The target is a MarR family transcriptional regulatory protein from Mycobacterium.

Target sequence: MVVAMSGGGSPGKQLADDLRDALVQTSFALMAVLTEVAAEHDLSLTQLRVLGIMRDREPTMGELASYTGLERSTVSGLIERAAARGLVVKTADENDGRAVRVNLTTGARRLERETTKAIEQRIAPMLGRLSTREQQRLAALLSKTLER

Starting nanobody sequence, numbered consecutively along the chain: QVQLVESGGGLVQAGGSLRLSCAASGNIYSFNEYGWYRQTPGSQRELVATIIFTPYKPAGNTNYVDSVKGRFTISGDNAKNTVYLQMSSLKPEDTAVYYCNLFVENPYTFAAYDYWGQGTQVTVSS

Folding the sequences together gives this model.
């Protein structure tokens, strides 16, 4: 008789369920932190993402739409409003005069550093449950899962 | 789905004042960024003013483009999903169709949308 004898599943399936649940629960905890930090600084979660993307980049409008997965018109509106707030400037692309690149202002770079610090402070207790070695290993493993 | 209805436009002489209103209805979340835009025939819409509401700043945080600073005031009552544009010291150059915009972010799906009203005409005679 072939019986599904594992009431909670095989050992391999139990591990897969545990990992999925841990990832999902961690993602909700991080999203709560990100959403709260964004709101405290008059930012949507999307605007917080854009600050992070632009920390070390000068994307075109098309590249920014690709990075965010948003419609081009939505990105254009976000950038226009961010420019009015003094957070970004548009410049012509040196290599393609028809392309417009977007850069953070000095004030926006300060805001990006402040929000990054606020995020770090809020997640520090969770990470503090891990030794330095465990944190290094976790960072390596997470980086590996995010590679293609 | 969100709907926006503008009102308060009309004809006014230079130096005069008008107050525009924008009422929003539908599925609106905790982060709300309203904007007033204006458009003349043959031109793209241009931003005039924004107001951002969050649970931490229910009175809103305002911003203006330079051409209207000191003359226009955006305000709102987020609990009523309504924003206003008080326009003073109006000039013929302010003649345009004025549109209300609402940027909505769904925190559960991470989708973001812009919604637009039908517009209200403001005409400033010299």
């Amino acid at each position: 008789m072939v019986v599904a004898m594992s009431g909670g599943g095989s050992p391999g399936k139990q591990l897969a369920d545990d990992l999925r649940d841990a990832l999902v629960q961690t993602s909700f905890a991080l999203m709560a932190v990100l959403t709260e930090v964004a709101a405290e600084h008059d930012l949507s979660l999307t605007q917080l993402r854009v600050l992070g993307i632009m920390r070390d980049r000068e994307p075109t409008m098309g590249e920014l739409a690709s990075y965010t997965g948003l419609e081009r018109s939505t990105v254009s509106g976000l950038i226009e409003r961010a420019a009015a707030r003094g957070l970004v400037v548009k410049t012509a692309d040196e290599n393609d005069g028809r392309a417009v690149r977007v850069n953070l202002t000095t004030g926006a770079r300060r805001l990006e550093r402040e929000t990054t610090k606020a995020i770090e402070q809020r997640i520090a207790p969770m990470l503090g449950r891990l030794s330095t070695r465990e944190q290094q290993r976790l960072a390596a493993l997470l980086s590996k899962t995010l590679e293609r | 789905q969100v709907q926006l209805v503008e009102s308060g436009g009309g004809l006014v002489q230079a130096g005069g004042s008008l107050r525009l209103s924008c009422a929003a209805s539908g599925n609106i979340y905790s982060f709300n960024e309203y904007g007033w835009y204006r458009q003349t025939p043959g031109s793209q819409r241009e931003l005039v003013a924004t107001i951002i509401f969050t649970p931490y700043k229910p009175a809103g945080n305002t911003n203006y483009v330079d051409s209207v600073k000191g003359r226009f005031t955006i305000s709102g009552d987020n609990a009523k999903n309504t924003v206003y544009l008080q326009m003073s010291s109006l000039k013929p150059e302010d003649t345009a169709v004025y549109y209300c915009n609402l940027f909505v972010e769904n925190p559960y799906t991470f989708a973001a949308y812009d919604y637009w009203g039908q517009g209200t005409q403001v005409t400033v005679s010299s």

Every structure and every effect on binding described here is predicted by computation, not measured.

## Mutant 1: E105S

Glu105, in the binder's CDR3, lies against target Ser44 and Leu45 and hydrogen-bonds to the Leu45 and Thr46 backbone and the Thr46 side chain. How does serine compare with the template, the best design so far?

Prediction: The mutant underperforms in silico and is dropped. Ser105 keeps only a hydrogen bond to Thr46, probably because it is too short to reach the backbone as glutamate does.

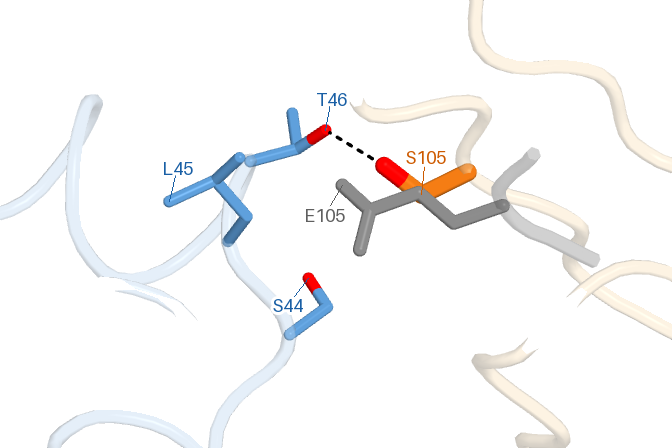
E105S beside target Ser44, Leu45 and Thr46, with the old side chain gray, the new one orange and target residues blue. Throughout, dashed lines are the polar contacts of just the one model drawn; the text follows the consensus of the predictions, so the two can differ.

## Mutant 2: D114G

Asp114, in CDR3, forms a salt bridge with target Arg81. What follows from removing its side chain?

Prediction: The mutation is computed to be strongly unfavorable, and the template stands. No reliable binding arrangement emerges, so the cause is uncertain. Lost charge and a more flexible loop are both plausible.

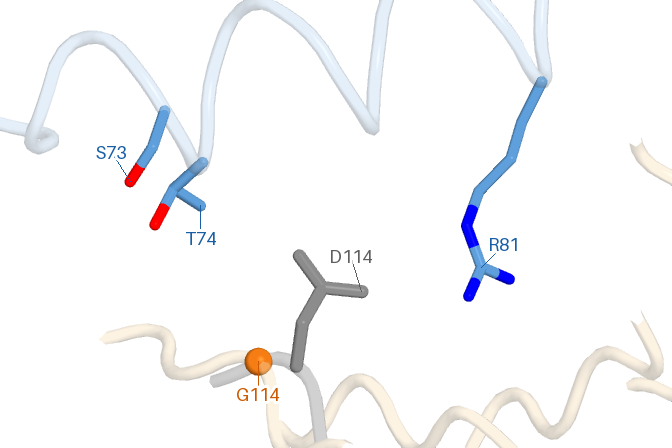
D114G with target Ser73, Thr74 and Arg81.

## Mutant 3: N101H

Asn101, at the base of CDR3, only grazes target Arg81. What does histidine do here?

Prediction: N101H is favored by the calculation and joins the template. His101 also just brushes Arg81, while binder Asp114 trades its Arg81 salt bridge for a hydrogen bond to target Thr74. The ring may reposition the loop, but the contacts do not clearly explain the gain.

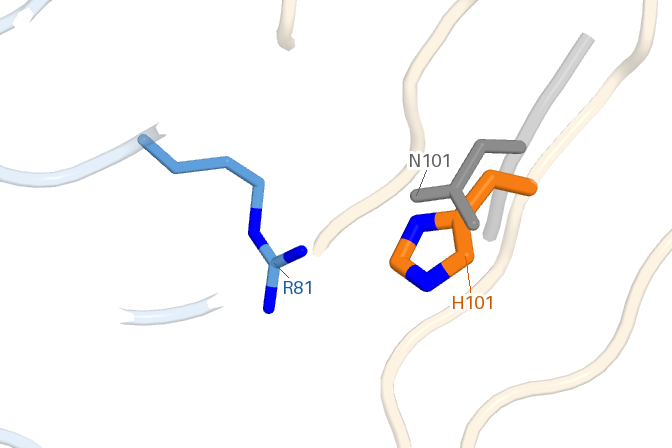
N101H beside target Arg81.

## Mutant 4: D114G

With His101 in place, binder Asp114 hydrogen-bonds to target Thr74. How does glycine fare in this setting?

Prediction: It again underperforms by a wide margin in silico and is discarded. Gly114 makes no lasting contact with the target. Since the penalty appears with either partner, the aspartate may support the shape of CDR3 as well as supply a polar contact.

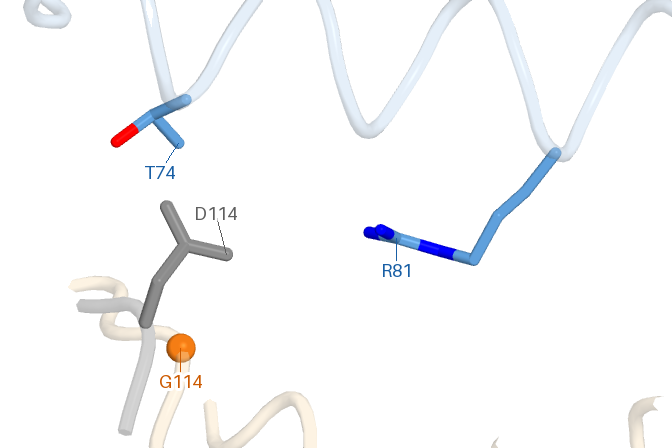
D114G with target Thr74 and Arg81.

## Mutant 5: E105L

Binder Glu105 both packs and hydrogen-bonds along the target's Ser44 to Thr46 segment. What happens with nonpolar leucine?

Prediction: The calculation disfavors it, so glutamate stays. Leu105 touches Leu45 but cannot make side-chain hydrogen bonds, the likely cost. The binder also shifts: its Phe31 leaves target Leu43 and Ser44 for Thr35, its Leu47 loses a backbone hydrogen bond to target Glu80, and its Glu33 and Thr50 engage target Arg85.

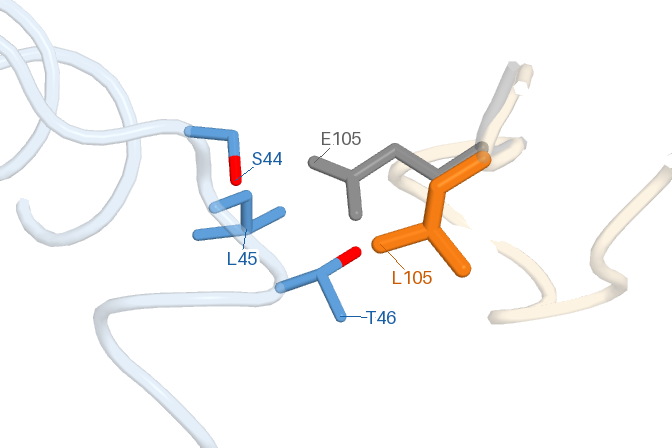
E105L with target Ser44, Leu45 and Thr46.

## Mutant 6: T54S

Thr54, in CDR2, rests against target Ala39. What is the effect of trimming its methyl group?

Prediction: The change is computed to be roughly neutral and is not kept. Ser54 only skims Ala39 and Asp42. Binder Ile52 gains contact with target Asp42, while binder Tyr56 loses its hydrogen bond to target Glu36. The methyl seems to contribute little overall.

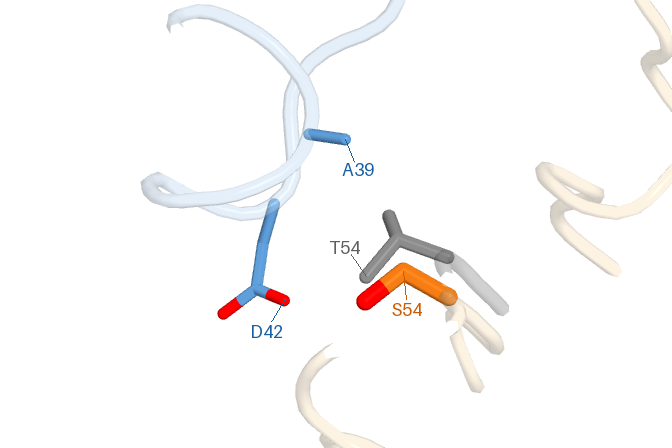
T54S near target Ala39 and Asp42.

## Mutant 7: E105M

Binder Glu105 reaches the backbone of target Leu45 and Thr46. How does methionine, similarly long but uncharged, compare?

Prediction: E105M underperforms in silico and is set aside. Met105 lies against Leu45 and Thr46 without hydrogen bonds. As with leucine, binder Phe31 and Leu47 lose their original contacts with target Leu43, Ser44 and the Glu80 hydrogen bond, and new bonds form to target Arg85. Reach alone appears insufficient.

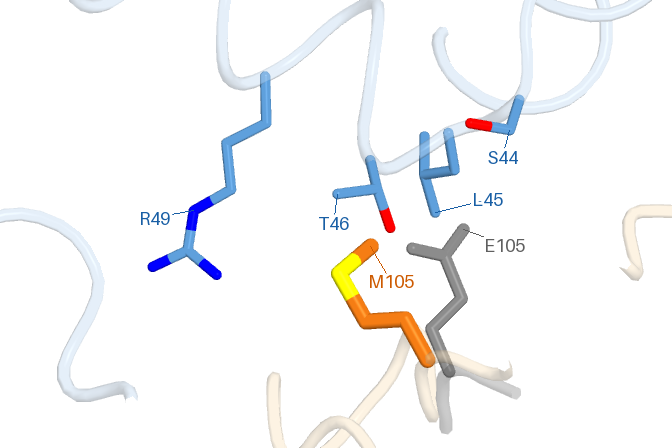
E105M with target Ser44, Leu45, Thr46 and Arg49.

## Mutant 8: K57N

Lys57, in CDR2, touches target Asp42 and forms a salt bridge with it. What does a shorter, neutral amide do?

Prediction: K57N outperforms the template in silico and is carried forward alongside N101H. Asn57 hydrogen-bonds to Asp42, and binder Ile52 now packs against that aspartate too. A compact donor may suit this loop residue better than a flexible lysine, whose charge is costly to strip of water.

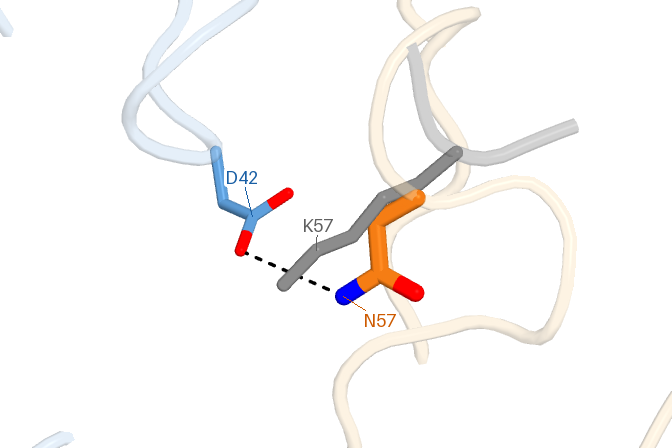
K57N beside target Asp42.

## Mutant 9: Y56I

Tyr56, in CDR2, lies across target Glu36, Ala39 and Glu40 and hydrogen-bonds to Glu36. How does branched isoleucine fare?

Prediction: It is computed to be unfavorable, leaving the template unchanged. Ile56 touches Ala39 and Glu40 but misses Glu36. A hydrogen bond that binder Thr54 makes to the target Ala39 backbone in the current template also disappears. Isoleucine probably covers too little of this helix.

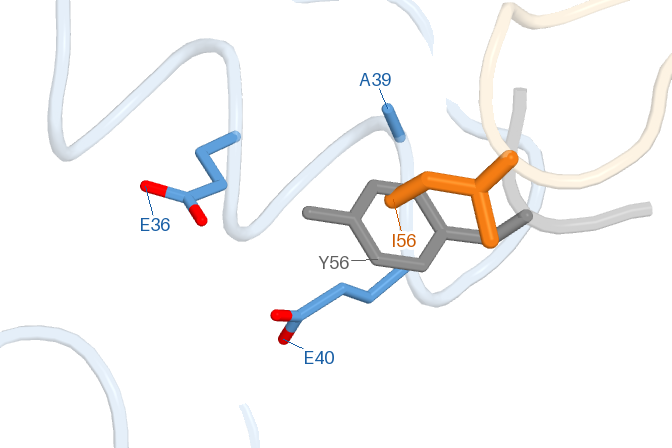
Y56I with target Glu36, Ala39 and Glu40.

## Mutant 10: Y56M

The ring of binder Tyr56 spans the target helix from Glu36 to Glu40. What about a flexible methionine?

Prediction: The calculation disfavors this mutant, and tyrosine remains. Met56 contacts only Glu40, and binder Thr54 again loses its bond to the target Ala39 backbone. A slender chain seems a poor substitute for a broad, rigid face.

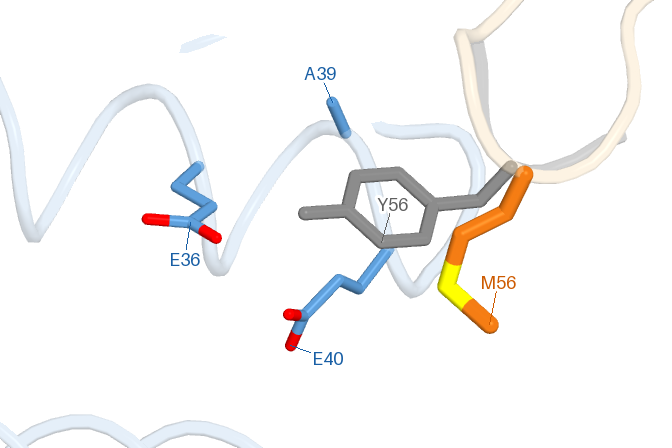
Y56M with target Glu36, Ala39 and Glu40.

## Mutant 11: Y56F

Binder Tyr56 offers its hydroxyl to target Glu36 and its ring to Glu36, Ala39 and Glu40. What happens without the hydroxyl?

Prediction: The mutant performs about as well as the template in silico and is not adopted. Phe56 keeps the same packing without the hydrogen bond, which suggests that the ring supplies most of this position's value.

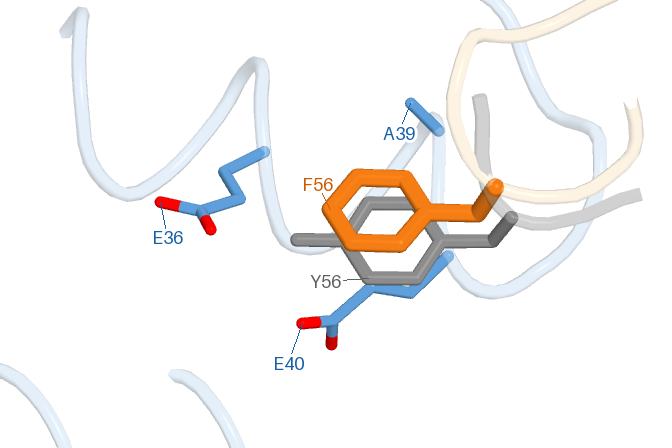
Y56F with target Glu36, Ala39 and Glu40.

## Mutant 12: E105S

The template now carries His101 and Asn57, and its Glu105 still holds target Ser44 to Thr46. How does serine do in this background?

Prediction: Once more it is computed to be unfavorable and is dropped. Ser105 retains only a hydrogen bond to Thr46. Binder Phe110 picks up contact with target Arg49, apparently too little to offset the lost backbone bonds.

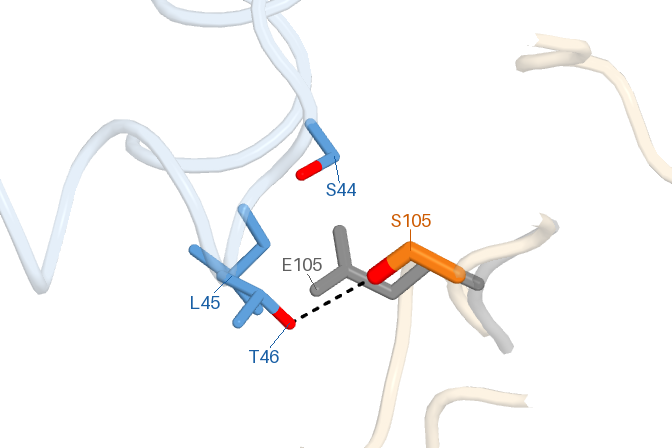
E105S with target Ser44, Leu45 and Thr46.

## Mutant 13: E105Y

Binder Glu105 sits close against target Ser44, Leu45 and Thr46. What does a large aromatic side chain with a hydroxyl do?

Prediction: E105Y is strongly disfavored by the calculation and goes no further. The complex cannot be modelled with confidence, so no new contacts can be assigned. Tyrosine may be too bulky here, besides lacking the carboxylate.

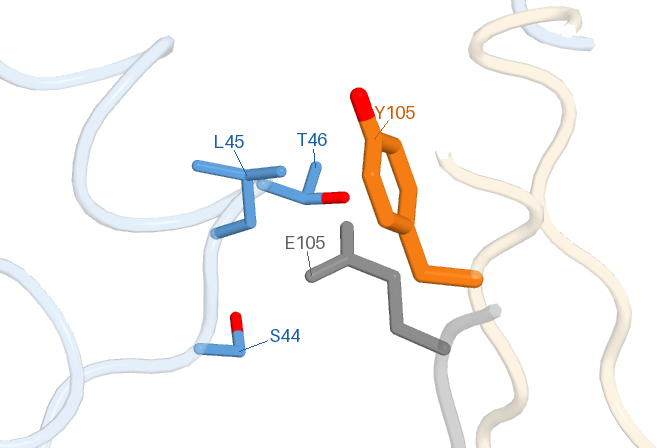
E105Y with target Ser44, Leu45 and Thr46.

## Mutant 14: Y108V

Tyr108, in CDR3, has no persistent contact with the target. What is the effect of a smaller valine?

Prediction: The calculation finds little difference, and the template is retained. Val108 makes no lasting contact either, consistent with a position that adds little to the interface.

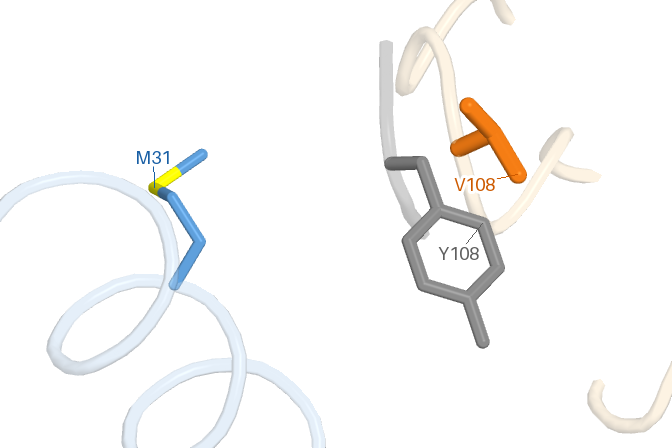
Y108V with target Met31.

## Mutant 15: Y56N

Binder Tyr56 packs on target Glu36, Ala39 and Glu40 and hydrogen-bonds to Glu36. How does small, polar asparagine compare?

Prediction: It underperforms in silico and is not kept. Asn56 touches only Glu40. Binder Ile52 leaves target Asp42 and binder Thr54 loses its bond to target Ala39, although binder Glu105 gains one to target Ser44. Like the other nonaromatic replacements, asparagine seems unable to hold CDR2 against the helix.

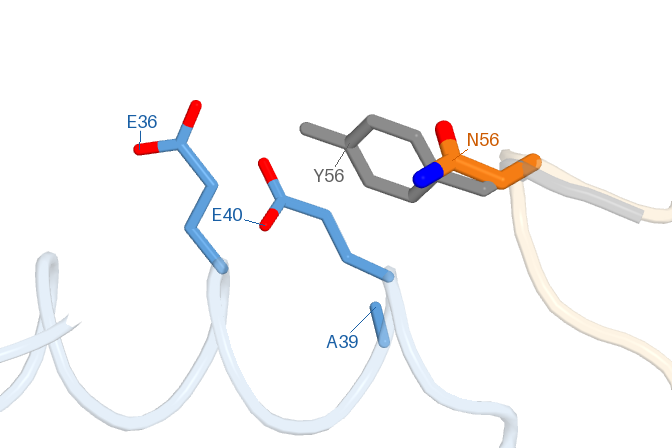
Y56N with target Glu36, Ala39 and Glu40.

## Mutant 16: T54W

Binder Thr54 packs on target Ala39 and hydrogen-bonds to its backbone. What happens with the much larger tryptophan?

Prediction: The mutation is computed to be unfavorable, so threonine stays. Trp54 touches Ala39 and Leu43 and bonds to the Leu43 backbone, and binder Tyr108 reaches target Phe28. However, binder Glu33 loses its hydrogen bond to target Gln47, and binder Ile52 pulls away from target Asp42 and Arg85. The bulk probably displaces these neighbors.

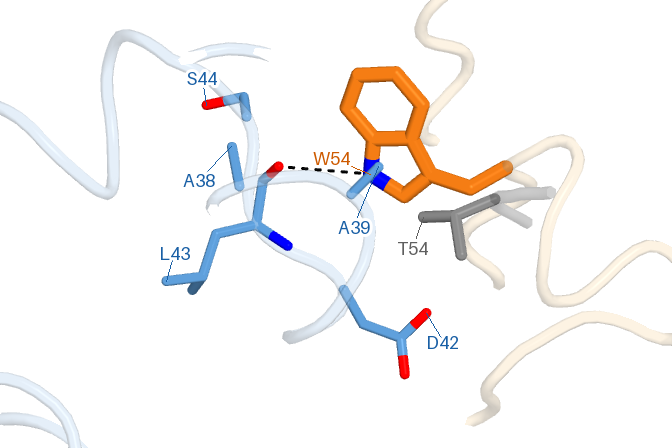
T54W with target Ala38, Ala39, Asp42, Leu43 and Ser44.

## Mutant 17: T54I

The hydroxyl-bearing Thr54 of the binder sits at the target Ala39 backbone. How does isoleucine, also branched but nonpolar, fare?

Prediction: It underperforms severely in silico and is discarded. Ile54 packs on Ala39 and Asp42 with no hydrogen bond. Binder Glu33, Ile52 and Tyr56 lose, respectively, the bond to target Gln47, contact with Asp42 and the bond to Glu36, while binder Asn63 gains a bond to the target Ala84 backbone. Given serine's neutral result, this site appears to prefer a small hydroxyl side chain.

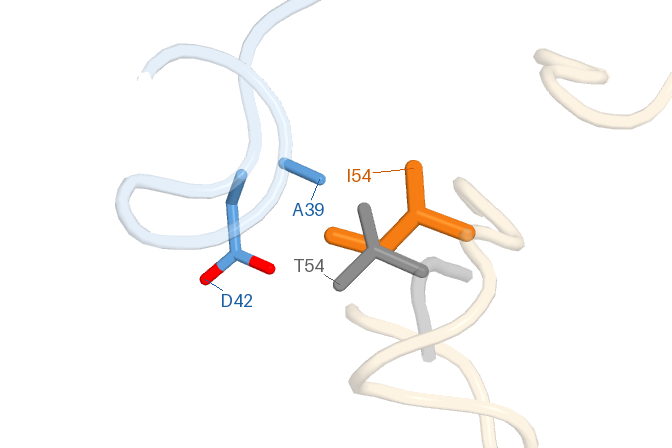
T54I with target Ala39 and Asp42.

## Mutant 18: A112V

Ala112, in CDR3, makes no sustained contact with the target. What does the larger valine do?

Prediction: A112V is favored by the calculation and enters the template. Val112 reaches target Thr46, and binder Phe103 adds packing against target Arg81. The extra methyl groups probably fill a small gap at the edge of the interface.

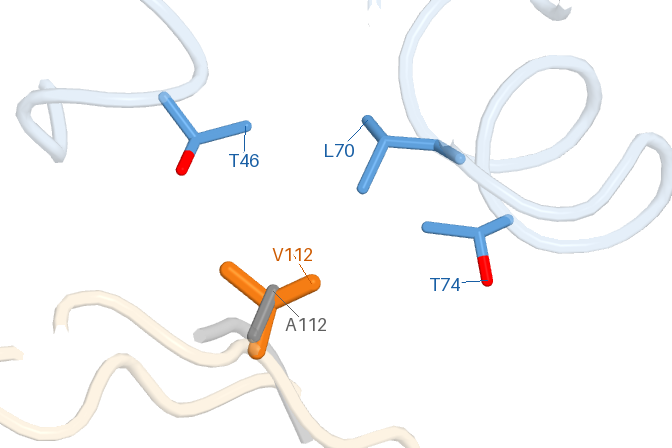
A112V with target Thr46, Leu70 and Thr74.

## The final design and the target's preferences

The best design combines N101H, K57N and A112V. It far outperforms the starting nanobody in silico, and its interface is modelled with confidence.

Final sequence: QVQLVESGGGLVQAGGSLRLSCAASGNIYSFNEYGWYRQTPGSQRELVATIIFTPYNPAGNTNYVDSVKGRFTISGDNAKNTVYLQMSSLKPEDTAVYYCHLFVENPYTFAVYDYWGQGTQVTVSS

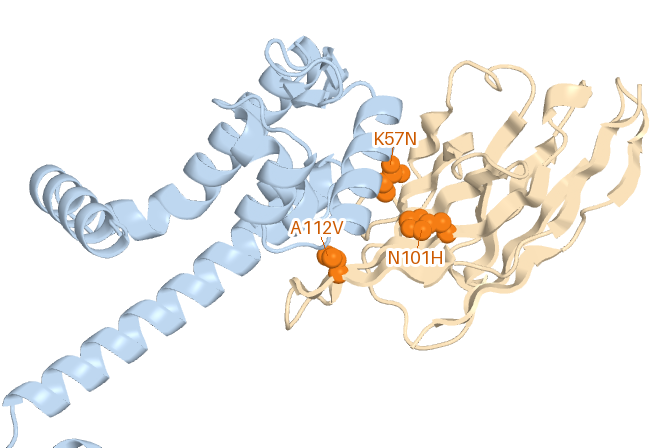
The whole final complex, with the target pale blue, the binder pale orange and side chains that differ from the start as orange spheres.

In the binder's CDR3, the predictions favor glutamate at 105 to hydrogen-bond with target Leu45 and Thr46, aspartate at 114 near target Thr74, valine at 112 against target Thr46, and histidine at 101, for less clear reasons. In CDR2 they favor a small hydroxyl side chain at 54 beside target Ala39, an aromatic ring at 56 over target Ala39 and Glu40, and asparagine at 57 for target Asp42. The tyrosine hydroxyl at 56 seems dispensable, and its bond to target Glu36 is absent from the final model.

Binder Glu33, Tyr37, Leu47, Thr50 and Phe103 surround target Arg81, while binder Phe31 and Phe110 pack near target Leu43 and Leu45. These positions were not mutated, so their individual importance is untested.

The calculations argue against short, nonpolar or bulky replacements for binder Glu105, glycine at 114, nonaromatic side chains at 56, and larger hydrophobic ones at 54.